# Designing an antibody Fv against influenza B nuclear export protein

The target is the nuclear export protein of influenza B virus: MADNMTTTQIEWRMKKMAIGSSTHSSSVLMKDIQSQFEQLKLRWESYPNLVKSTDYHQKRETIRLATEELYLLSKRIDDSILFHKTVIANSSIIADMIVSLSLLETLYEMKDVVEVYSRQCL

The starting Fv, with its heavy and light chains each numbered sequentially: VH: QVQLVQSGAEVKKPGASVKVSCKGSGYTFTDYYMHWVRQAPGQRLEWIGEINPKKGETRYNQKFKGRVTLTVDISASTAYMELSSLRSEDTAVYYCARETEYGFAFDIWGQGTLVTVSS VL: DVVMTQSPLSLPVTPGEPASISCRSSQSLLNIFGDVLLNWYLQKPGQSPQLLIYGASNRFSGVPDRFSGSGSGTDFTLKISRVEAEDVGVYYCMQTLLLPYTFGQGTKVEIK

This is the structural model for those sequences.
């Protein structure tokens, strides 16, 4: 392993892999990520109208929250991609590898959209 | 002339609280976010939190959550930062800073308030 | 938290010569409207910080044109084309993209 993970990172990964079925825990986490992604898509279409408000304070807070939402979701997607790549590299269970490959496909689709949002800007 | 004038230096014992004031003048107080930043000796600047003076809404650095309270008195054009349960590592110069009209940068800073926490 | 890393931490300069300070962020500082939320401050000895550059490259009102900022993404540079004696102090970069807002370690500029 070339990476030096912190103790907290190791504990987080072990907790996600150990406490529930890895397949069940991955499905619950994925539904949550997908829900956040669908909510981001809906808000993204409304943000241009919201920021046209003449109220500086509302505009400023809308920009901050939207930016935060984008980067937090991007990080969750990247962390989940890393997790499933690790499952594929280290698992001897074919069913777990197939599930992780399917989830990776969905994660990369979401990642592509999030990257377009971050580059296009409003 | 736009300026922020802070209250004077404070010496406190561990476990006490301190409340620093920051009076803005020369501008419309409620039009600009107010921020608090501290600098311990030999350390980098550290953001504490922000307050929307129009609505009183606050955001805090989680490092200080539960110990810091930001408030404003609009009629006095004055912002306050209260820090409780003081520790020796809270010894620092505390600054208030106004956010620019462009947002997300601080253009006017108070002169700083030294808070010393010692037994 | 977004980590801001400055180099060098100490920068002795000769008056009239150029100076360059680097700042690196642990992630992109671009917001949803394409603004880069990276600011530069100077803290002169015994004074409060003062804003030099906002949005990575925009010189704040009243700041001499010998100061310039550049960079995007995660790598940023503050340049002083000809250092003057009044430019001594500690230079800080700050990100205001994500809470908590964070500063670099500072770069102490002093005359040789």
């Amino acid at each position: 392993m070339a990476d030096n993970m912190t103790t907290t990172q190791i504990e987080w990964r072990m907790k996600k892999m150990a406490i529930g079925s890895s397949t069940h825990s991955s499905s619950v986490l994925m539904k949550d990520i997908q829900s956040q992604f669908e909510q981001l898509k809906l808000r993204w279409e409304s943000y241009p109208n919201l920021v046209k408000s003449t109220d500086y304070h509302q505009k400023r807070e809308t920009i901050r929250l939207a930016t935060e939402e984008l980067y937090l979701l991007s990080k969750r997607i990247d962390d989940s991609i890393l997790f499933h790549k690790t499952v594929i590299a280290n698992s001897s269970i074919i069913a777990d590898m197939i599930v992780s490959l399917s989830l990776l496909e969905t994660l990369y689709e979401m990642k592509d959209v999030v990257e377009v949002y971050s580059r296009q800007c409003l | 002339q736009v300026q922020l004038v802070q209250s004077g230096a404070e010496v406190k014992k561990p476990g006490a609280s301190v409340k620093v004031s920051c009076k803005g003048s020369g501008y419309t107080f409620t039009d600009y976010y107010m921020h608090w930043v501290r600098q311990a000796p030999g350390q980098r600047l550290e953001w504490i939190g922000e307050i929307n003076p129009k609505k009183g809404e606050t955001r805090y650095n989680q490092k200080f959550k539960g110990r810091v309270t930001l408030t404003v008195d609009i009629s006095a054009s004055t912002a306050y930062m209260e820090l409780s349960s003081l520790r020796s590592e809270d010894t620092a110069v505390y600054y208030c800073a106004r956010e620019t009209e462009y947002g997300f940068a601080f253009d006017i800073w108070g002169q700083g308030t030294l808070v010393t926490v010692s037994s | 938290d977004v980590v801001m890393t400055q180099s060098p931490l100490s920068l002795p300069v000769t008056p009239g010569e150029p100076a360059s300070i680097s700042c690196r962020s642990s992630q992109s500082l671009l917001n949803i409207f394409g603004d880069v939320l990276l600011n530069w401050y100077l803290q002169k000895p015994g004074q409060s910080p003062q804003l030099l550059i906002y949005g990575a490259s925009n010189r704040f009102s009243g700041v001499p044109d010998r100061f310039s900022g550049s960079g995007s993404g995660t790598d940023f540079t503050l340049k002083i084309s000809r250092v003057e004696a009044e430019d001594v102090g500690v230079y800080y970069c700050m990100q205001t993209l994500l809470l908590p807002y964070t500063f670099g370690q500072g770069t102490k500029v002093e005359i040789k």

All structures and outcomes here are computed predictions, not laboratory measurements.

## Light L97W

Light L97, in CDR-L3, rests against target T67 and Y71. Swapping it for tryptophan is predicted to weaken binding sharply, and no reliable pose emerges. The much larger ring may simply not fit against this helix.

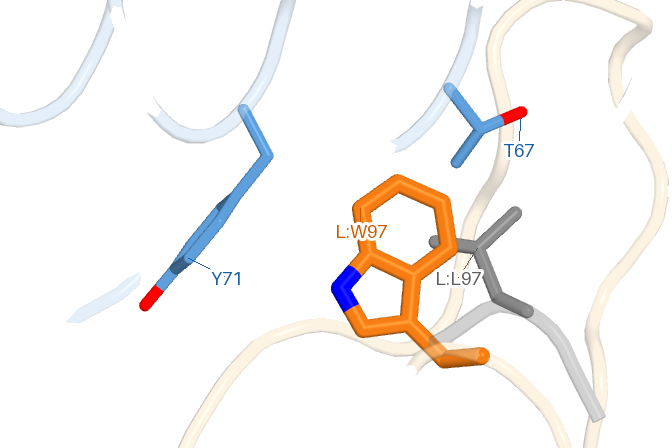
Light L97W near target T67 and Y71, with the old side chain gray, the new one orange and target residues blue. In every panel, a dashed line is a polar contact in that particular model; a bond that most other predictions lack is treated as absent in the text.

## Heavy F104I

Heavy F104, in CDR-H3, lies across target R60, I63 and R64. Isoleucine here gives a predicted loss. The pose shifts, and the new residue keeps R60 and makes a backbone hydrogen bond to target Y56, but leaves I63 and R64. Its branched shape may seat the loop differently.

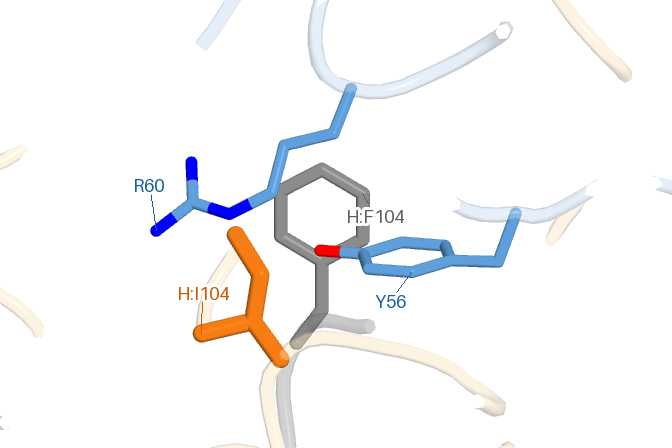
Heavy F104I near target Y56 and R60, with the old binder laid onto the new pose.

## Heavy T100W/E101F/F104Y and light L98V

Heavy T100 and E101 graze target Y56, heavy F104 covers target R60, I63 and R64, and light L98 meets target E68 and Y71. Swapping them together brings a large predicted loss. There is no trustworthy pose to explain it, though enlarging so much of CDR-H3 could crowd the interface.

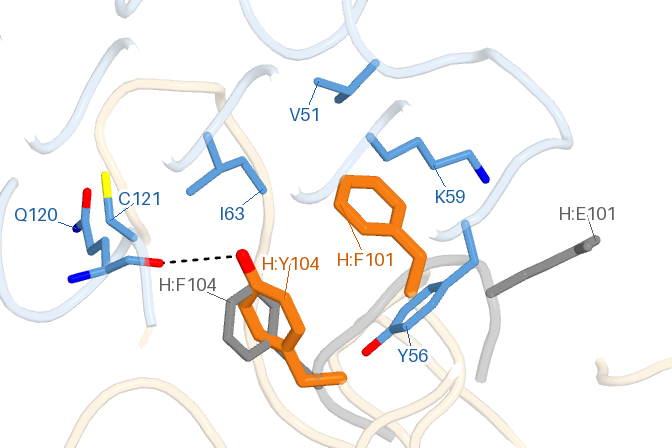
Heavy E101F/F104Y with target V51, Y56, K59 and I63, the old binder overlaid on the new pose.

## Heavy N52F

Heavy N52, in CDR-H2, sits against target H57. Phenylalanine is predicted to strengthen binding, and this variant becomes the current lead.

The ring keeps the H57 contact, while nearby heavy Y33 gains packing against target Y56 and hydrogen bonds to H57 and E61. Heavy T30 and K54 lose their contacts with that histidine. An aromatic face probably suits it better than a small amide does.

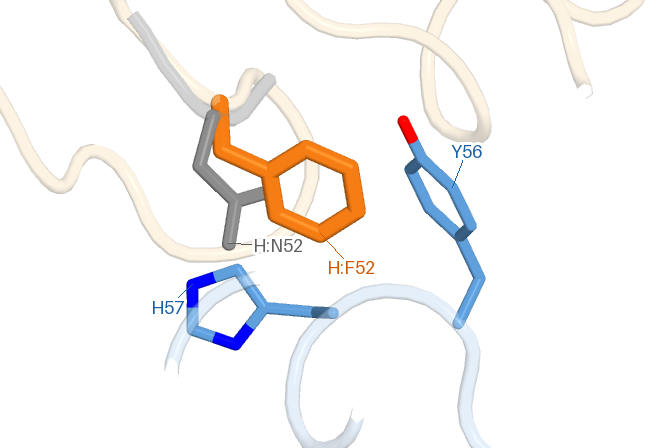
Heavy N52F beside target Y56 and H57.

## Heavy D31I

Heavy D31, in CDR-H1, only brushes target Y56. With isoleucine, predicted binding is about the same, so the swap is dropped. The new side chain hardly reaches Y56 either, which may be why trading charge for hydrophobicity matters little.

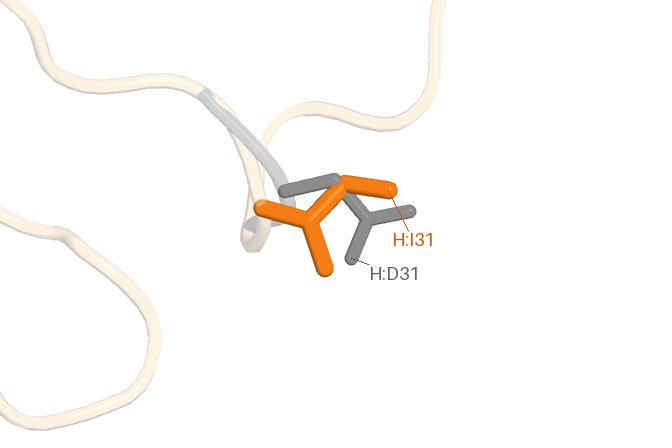
Heavy D31I, with the old binder laid onto the new pose and no target residue close enough to draw.

## Heavy E101R and light I32V

Heavy E101 skims target Y56. Light I32, in CDR-L1, nestles among target W44, I63, A66, T67 and L122, with backbone hydrogen bonds to the last two. The pair of swaps leaves predicted binding essentially unchanged, and the current lead stays.

The arginine packs against Y56. The smaller valine touches target W44 and S118 and keeps the L122 bond, but loses the one to T67. Gains and losses may cancel.

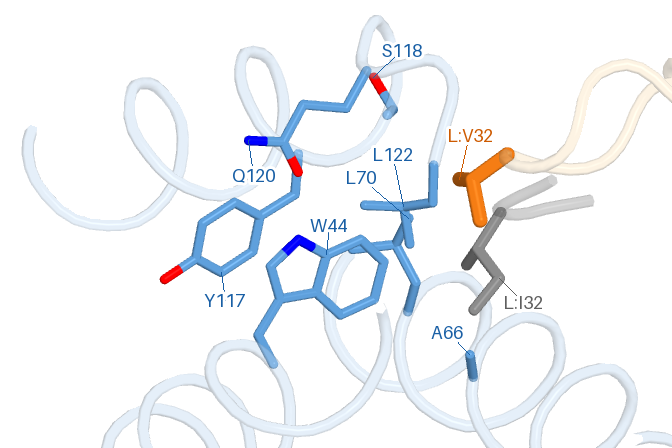
Light I32V among target W44, A66, S118 and L122.

## Heavy F52N/E101P and light L30V/I32A

Heavy F52 contacts target H57, and heavy E101 lies at the edge of target Y56. The light L30 backbone bonds to target Y71, while light I32 fills the patch around target W44. This variant is predicted to bind far more weakly.

The pose moves. Proline meets Y56, but asparagine scarcely reaches H57, the Y71 bond disappears and alanine retains only W44. Trimming side chains in separate patches plausibly loosens the fit, though no single swap can be blamed.

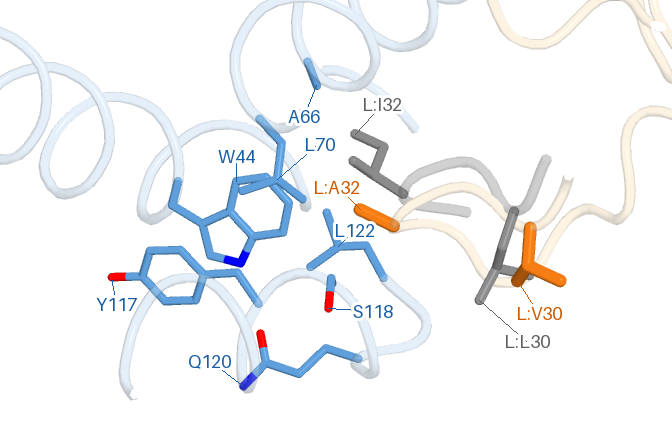
Light L30V/I32A with target W44, A66, L70 and L122.

## Light N31D/L97I

Light N31 touches target T67, and light L97 touches both T67 and Y71. Swapping both yields a predicted gain, making this the current lead.

Isoleucine keeps leucine's partners, and aspartate now lies against target I63. Light I32 and F33 also reach target Y47 and P48, respectively. CDR-L1 may be settling more snugly, but the contribution of each swap is unresolved.

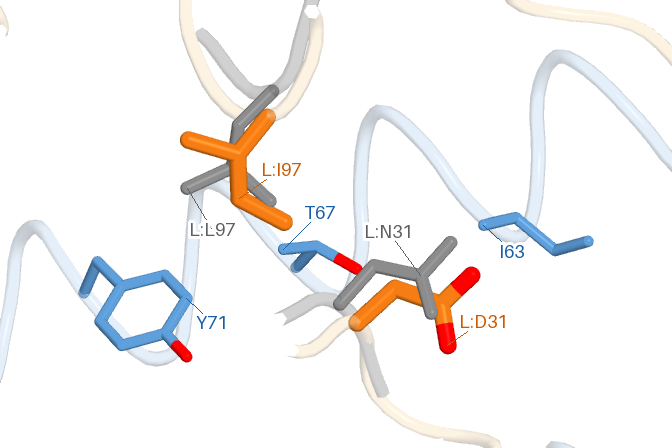
Light N31D/L97I beside target I63, T67 and Y71.

## Light L98Q

Light L98, in CDR-L3, leans on target E68 and Y71. Glutamine is predicted to weaken binding greatly. It still touches Y71 and bonds to the target T67 backbone, but leaves E68, while light S28 and L30 lose their hydrogen bonds to Y71. A polar amide seems a poor substitute for leucine's hydrophobic bulk.

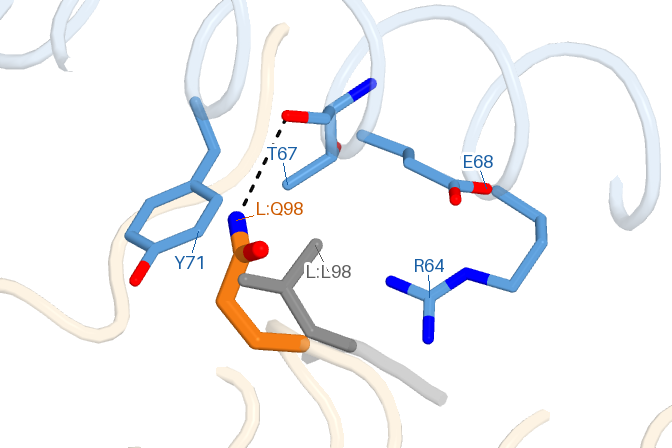
Light L98Q near target R64, T67, E68 and Y71.

## Heavy T100S and light I32V

Heavy T100 makes glancing contact with target Y56, and light I32 sits against target W44, Y47, A66 and T67. Shortening both makes little predicted difference, and neither swap is kept. Serine remains peripheral, while valine preserves the backbone bonds to target T67 and L122 and reaches L70. It appears large enough for this hydrophobic patch.

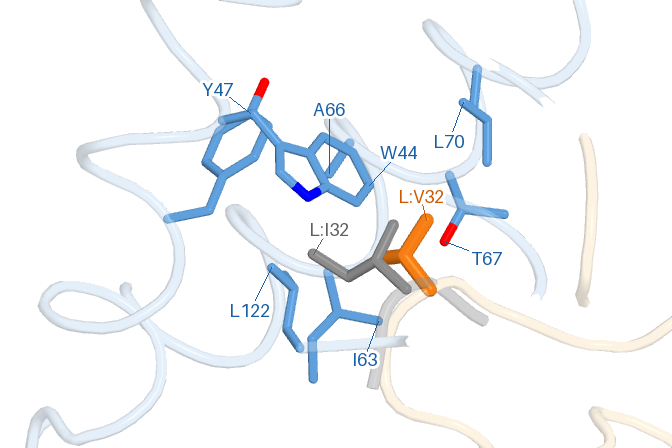
Light I32V among target W44, A66, T67, L70 and L122.

## Heavy E101R/F104P and light I32V/D35R

Heavy E101 grazes target Y56, and heavy F104 spans target R60, I63 and R64. Light I32 occupies the target W44 patch, while light D35 has no consistent partner. The result is a slight predicted gain, and all four swaps enter the current lead.

Heavy R101 packs against target Y56, which also gains a hydrogen bond from the heavy T100 backbone. Valine holds the W44 patch, proline makes no lasting contact, and light R35 just brushes target I63. Heavy E101R with light I32V was neutral earlier, so the other swaps may contribute, though their contacts do not show how.

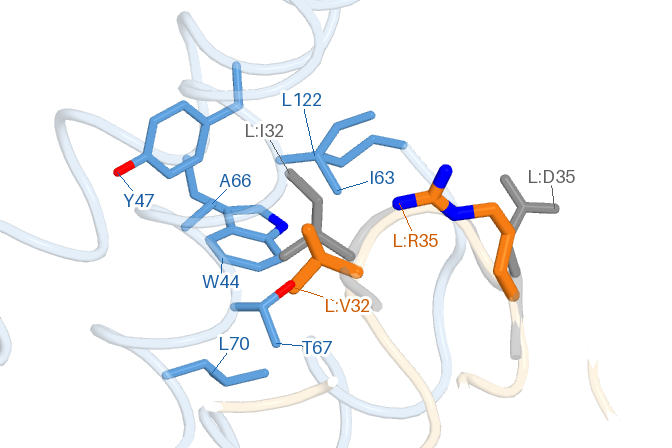
Light I32V/D35R with target W44, I63, A66, T67 and L122.

## Heavy F52N/R101I

Heavy F52 now touches target Y56 and H57, and heavy R101 also rests on Y56. Replacing both causes a large predicted loss. Asparagine keeps only H57, isoleucine hardly meets Y56, and heavy Y33 loses its hydrogen bonds to target H57 and R60. This fits the idea that heavy F52 supports its neighbor, although the second swap may share the blame.

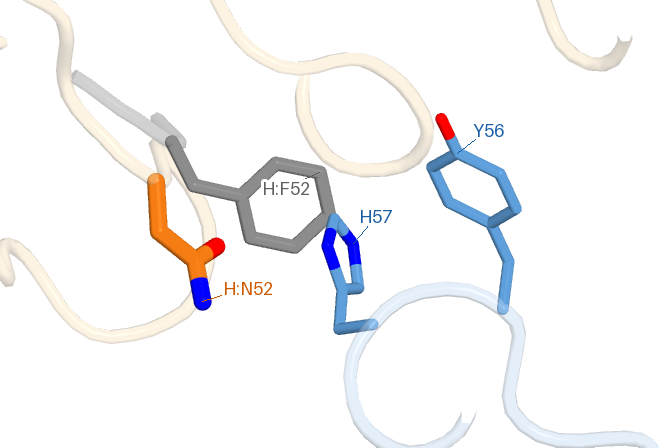
Heavy F52N beside target Y56 and H57.

## Heavy Y33F and light L37V

Heavy Y33, in CDR-H1, packs against target Y56, H57 and R60 and hydrogen-bonds to H57, R60 and E61. Light L37 has no stable target contact. Predicted binding holds about level with these swaps, and the current lead stands. Phenylalanine keeps the packing without the hydrogen bonds, suggesting that the ring matters most, though a new salt bridge from heavy R59 to target E11 may compensate.

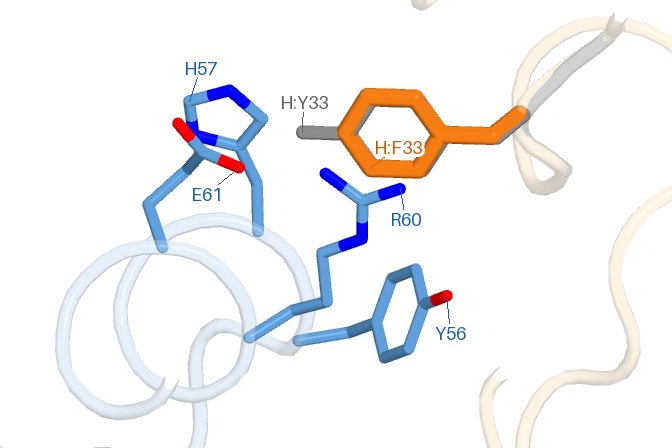
Heavy Y33F near target Y56, H57, R60 and E61, with the old binder overlaid on the new pose.

## Heavy R101I and light L30V

Heavy R101 lies against target Y56, and light L30 bonds to target Y71 through its backbone. These swaps are predicted to weaken binding. Valine preserves the Y71 bond, but isoleucine only skims Y56, which also loses its contacts with heavy F52 and T100. The looser hold on that tyrosine is a likely cause, though neither swap is tested alone.

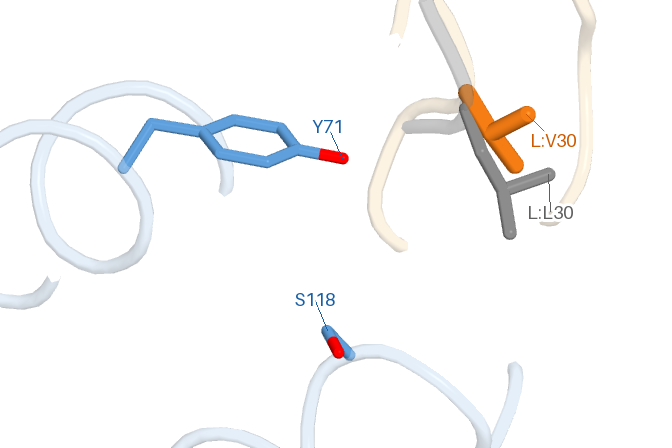
Light L30V near target Y71 and S118.

## Heavy R101N and light L30S/F33Y/L98E

Heavy R101 meets target Y56, and light L30 bonds to target Y71. Light F33 covers target V51, K59 and I63, while light L98 contacts target E68 and Y71. Together the swaps produce a steep predicted loss, with no dependable pose. Glutamate could repel target E68, and the added polarity may disrupt packing, but the causes cannot be separated.

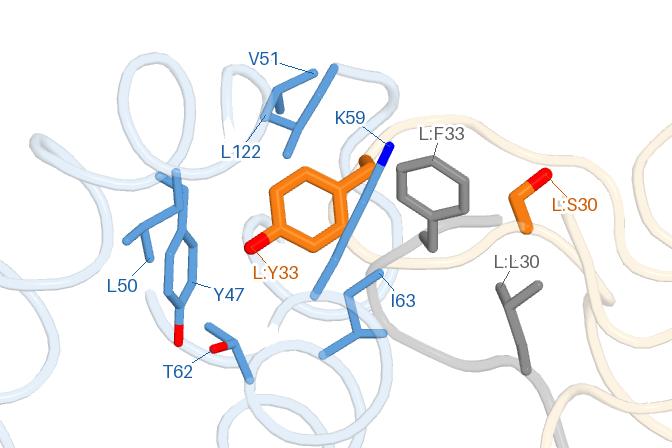
Light L30S/F33Y with target Y47, V51, K59 and I63.

## The final design

The best design carries heavy N52F/E101R/F104P and light N31D/I32V/D35R/L97I: VH: QVQLVQSGAEVKKPGASVKVSCKGSGYTFTDYYMHWVRQAPGQRLEWIGEIFPKKGETRYNQKFKGRVTLTVDISASTAYMELSSLRSEDTAVYYCARETRYGPAFDIWGQGTLVTVSS VL: DVVMTQSPLSLPVTPGEPASISCRSSQSLLDVFGRVLLNWYLQKPGQSPQLLIYGASNRFSGVPDRFSGSGSGTDFTLKISRVEAEDVGVYYCMQTILLPYTFGQGTKVEIK

It shows a large predicted gain over the start, with moderate confidence in the modelled interface.

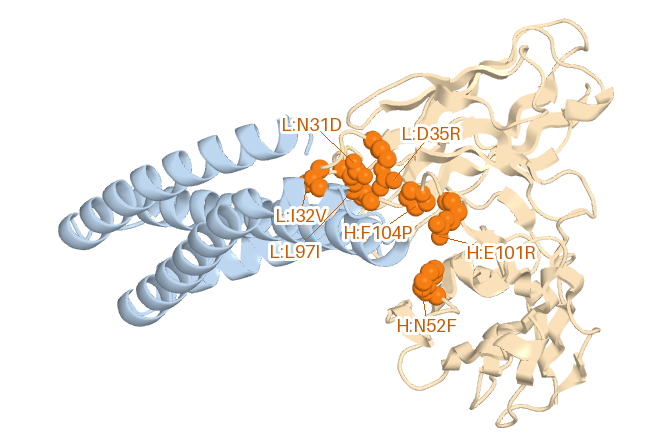
The final complex, with the target pale blue, the binder pale orange and side chains that differ from the start as orange spheres.

## What this target wants

Around target Y56 and H57, the predictions favor aromatic rings at heavy 33 and 52. Heavy F52 has the clearest support, as the only single swap to give a predicted gain. Arginine at heavy 101 appears preferable to isoleucine. Nearby, heavy E50 and E99 form salt bridges with target R60, and heavy R59 with target E61, though no swap tests these pairs.

On the light chain, the predictions favor medium-sized hydrophobic residues: isoleucine or valine at 32 for the target W44 patch, and isoleucine at 97 (introduced with light D31) and leucine at 98 against target Y71. Light F33 covers target V51 and I63, while the CDR-L1 backbone bonds to target T67, Y71 and L122.

The predictions argue against tryptophan at light 97, glutamine at light 98 and isoleucine at heavy 104, although proline is accepted there alongside other swaps. Variants that load CDR-H3 with large aromatics, or shrink several contact residues across both chains, also fare poorly.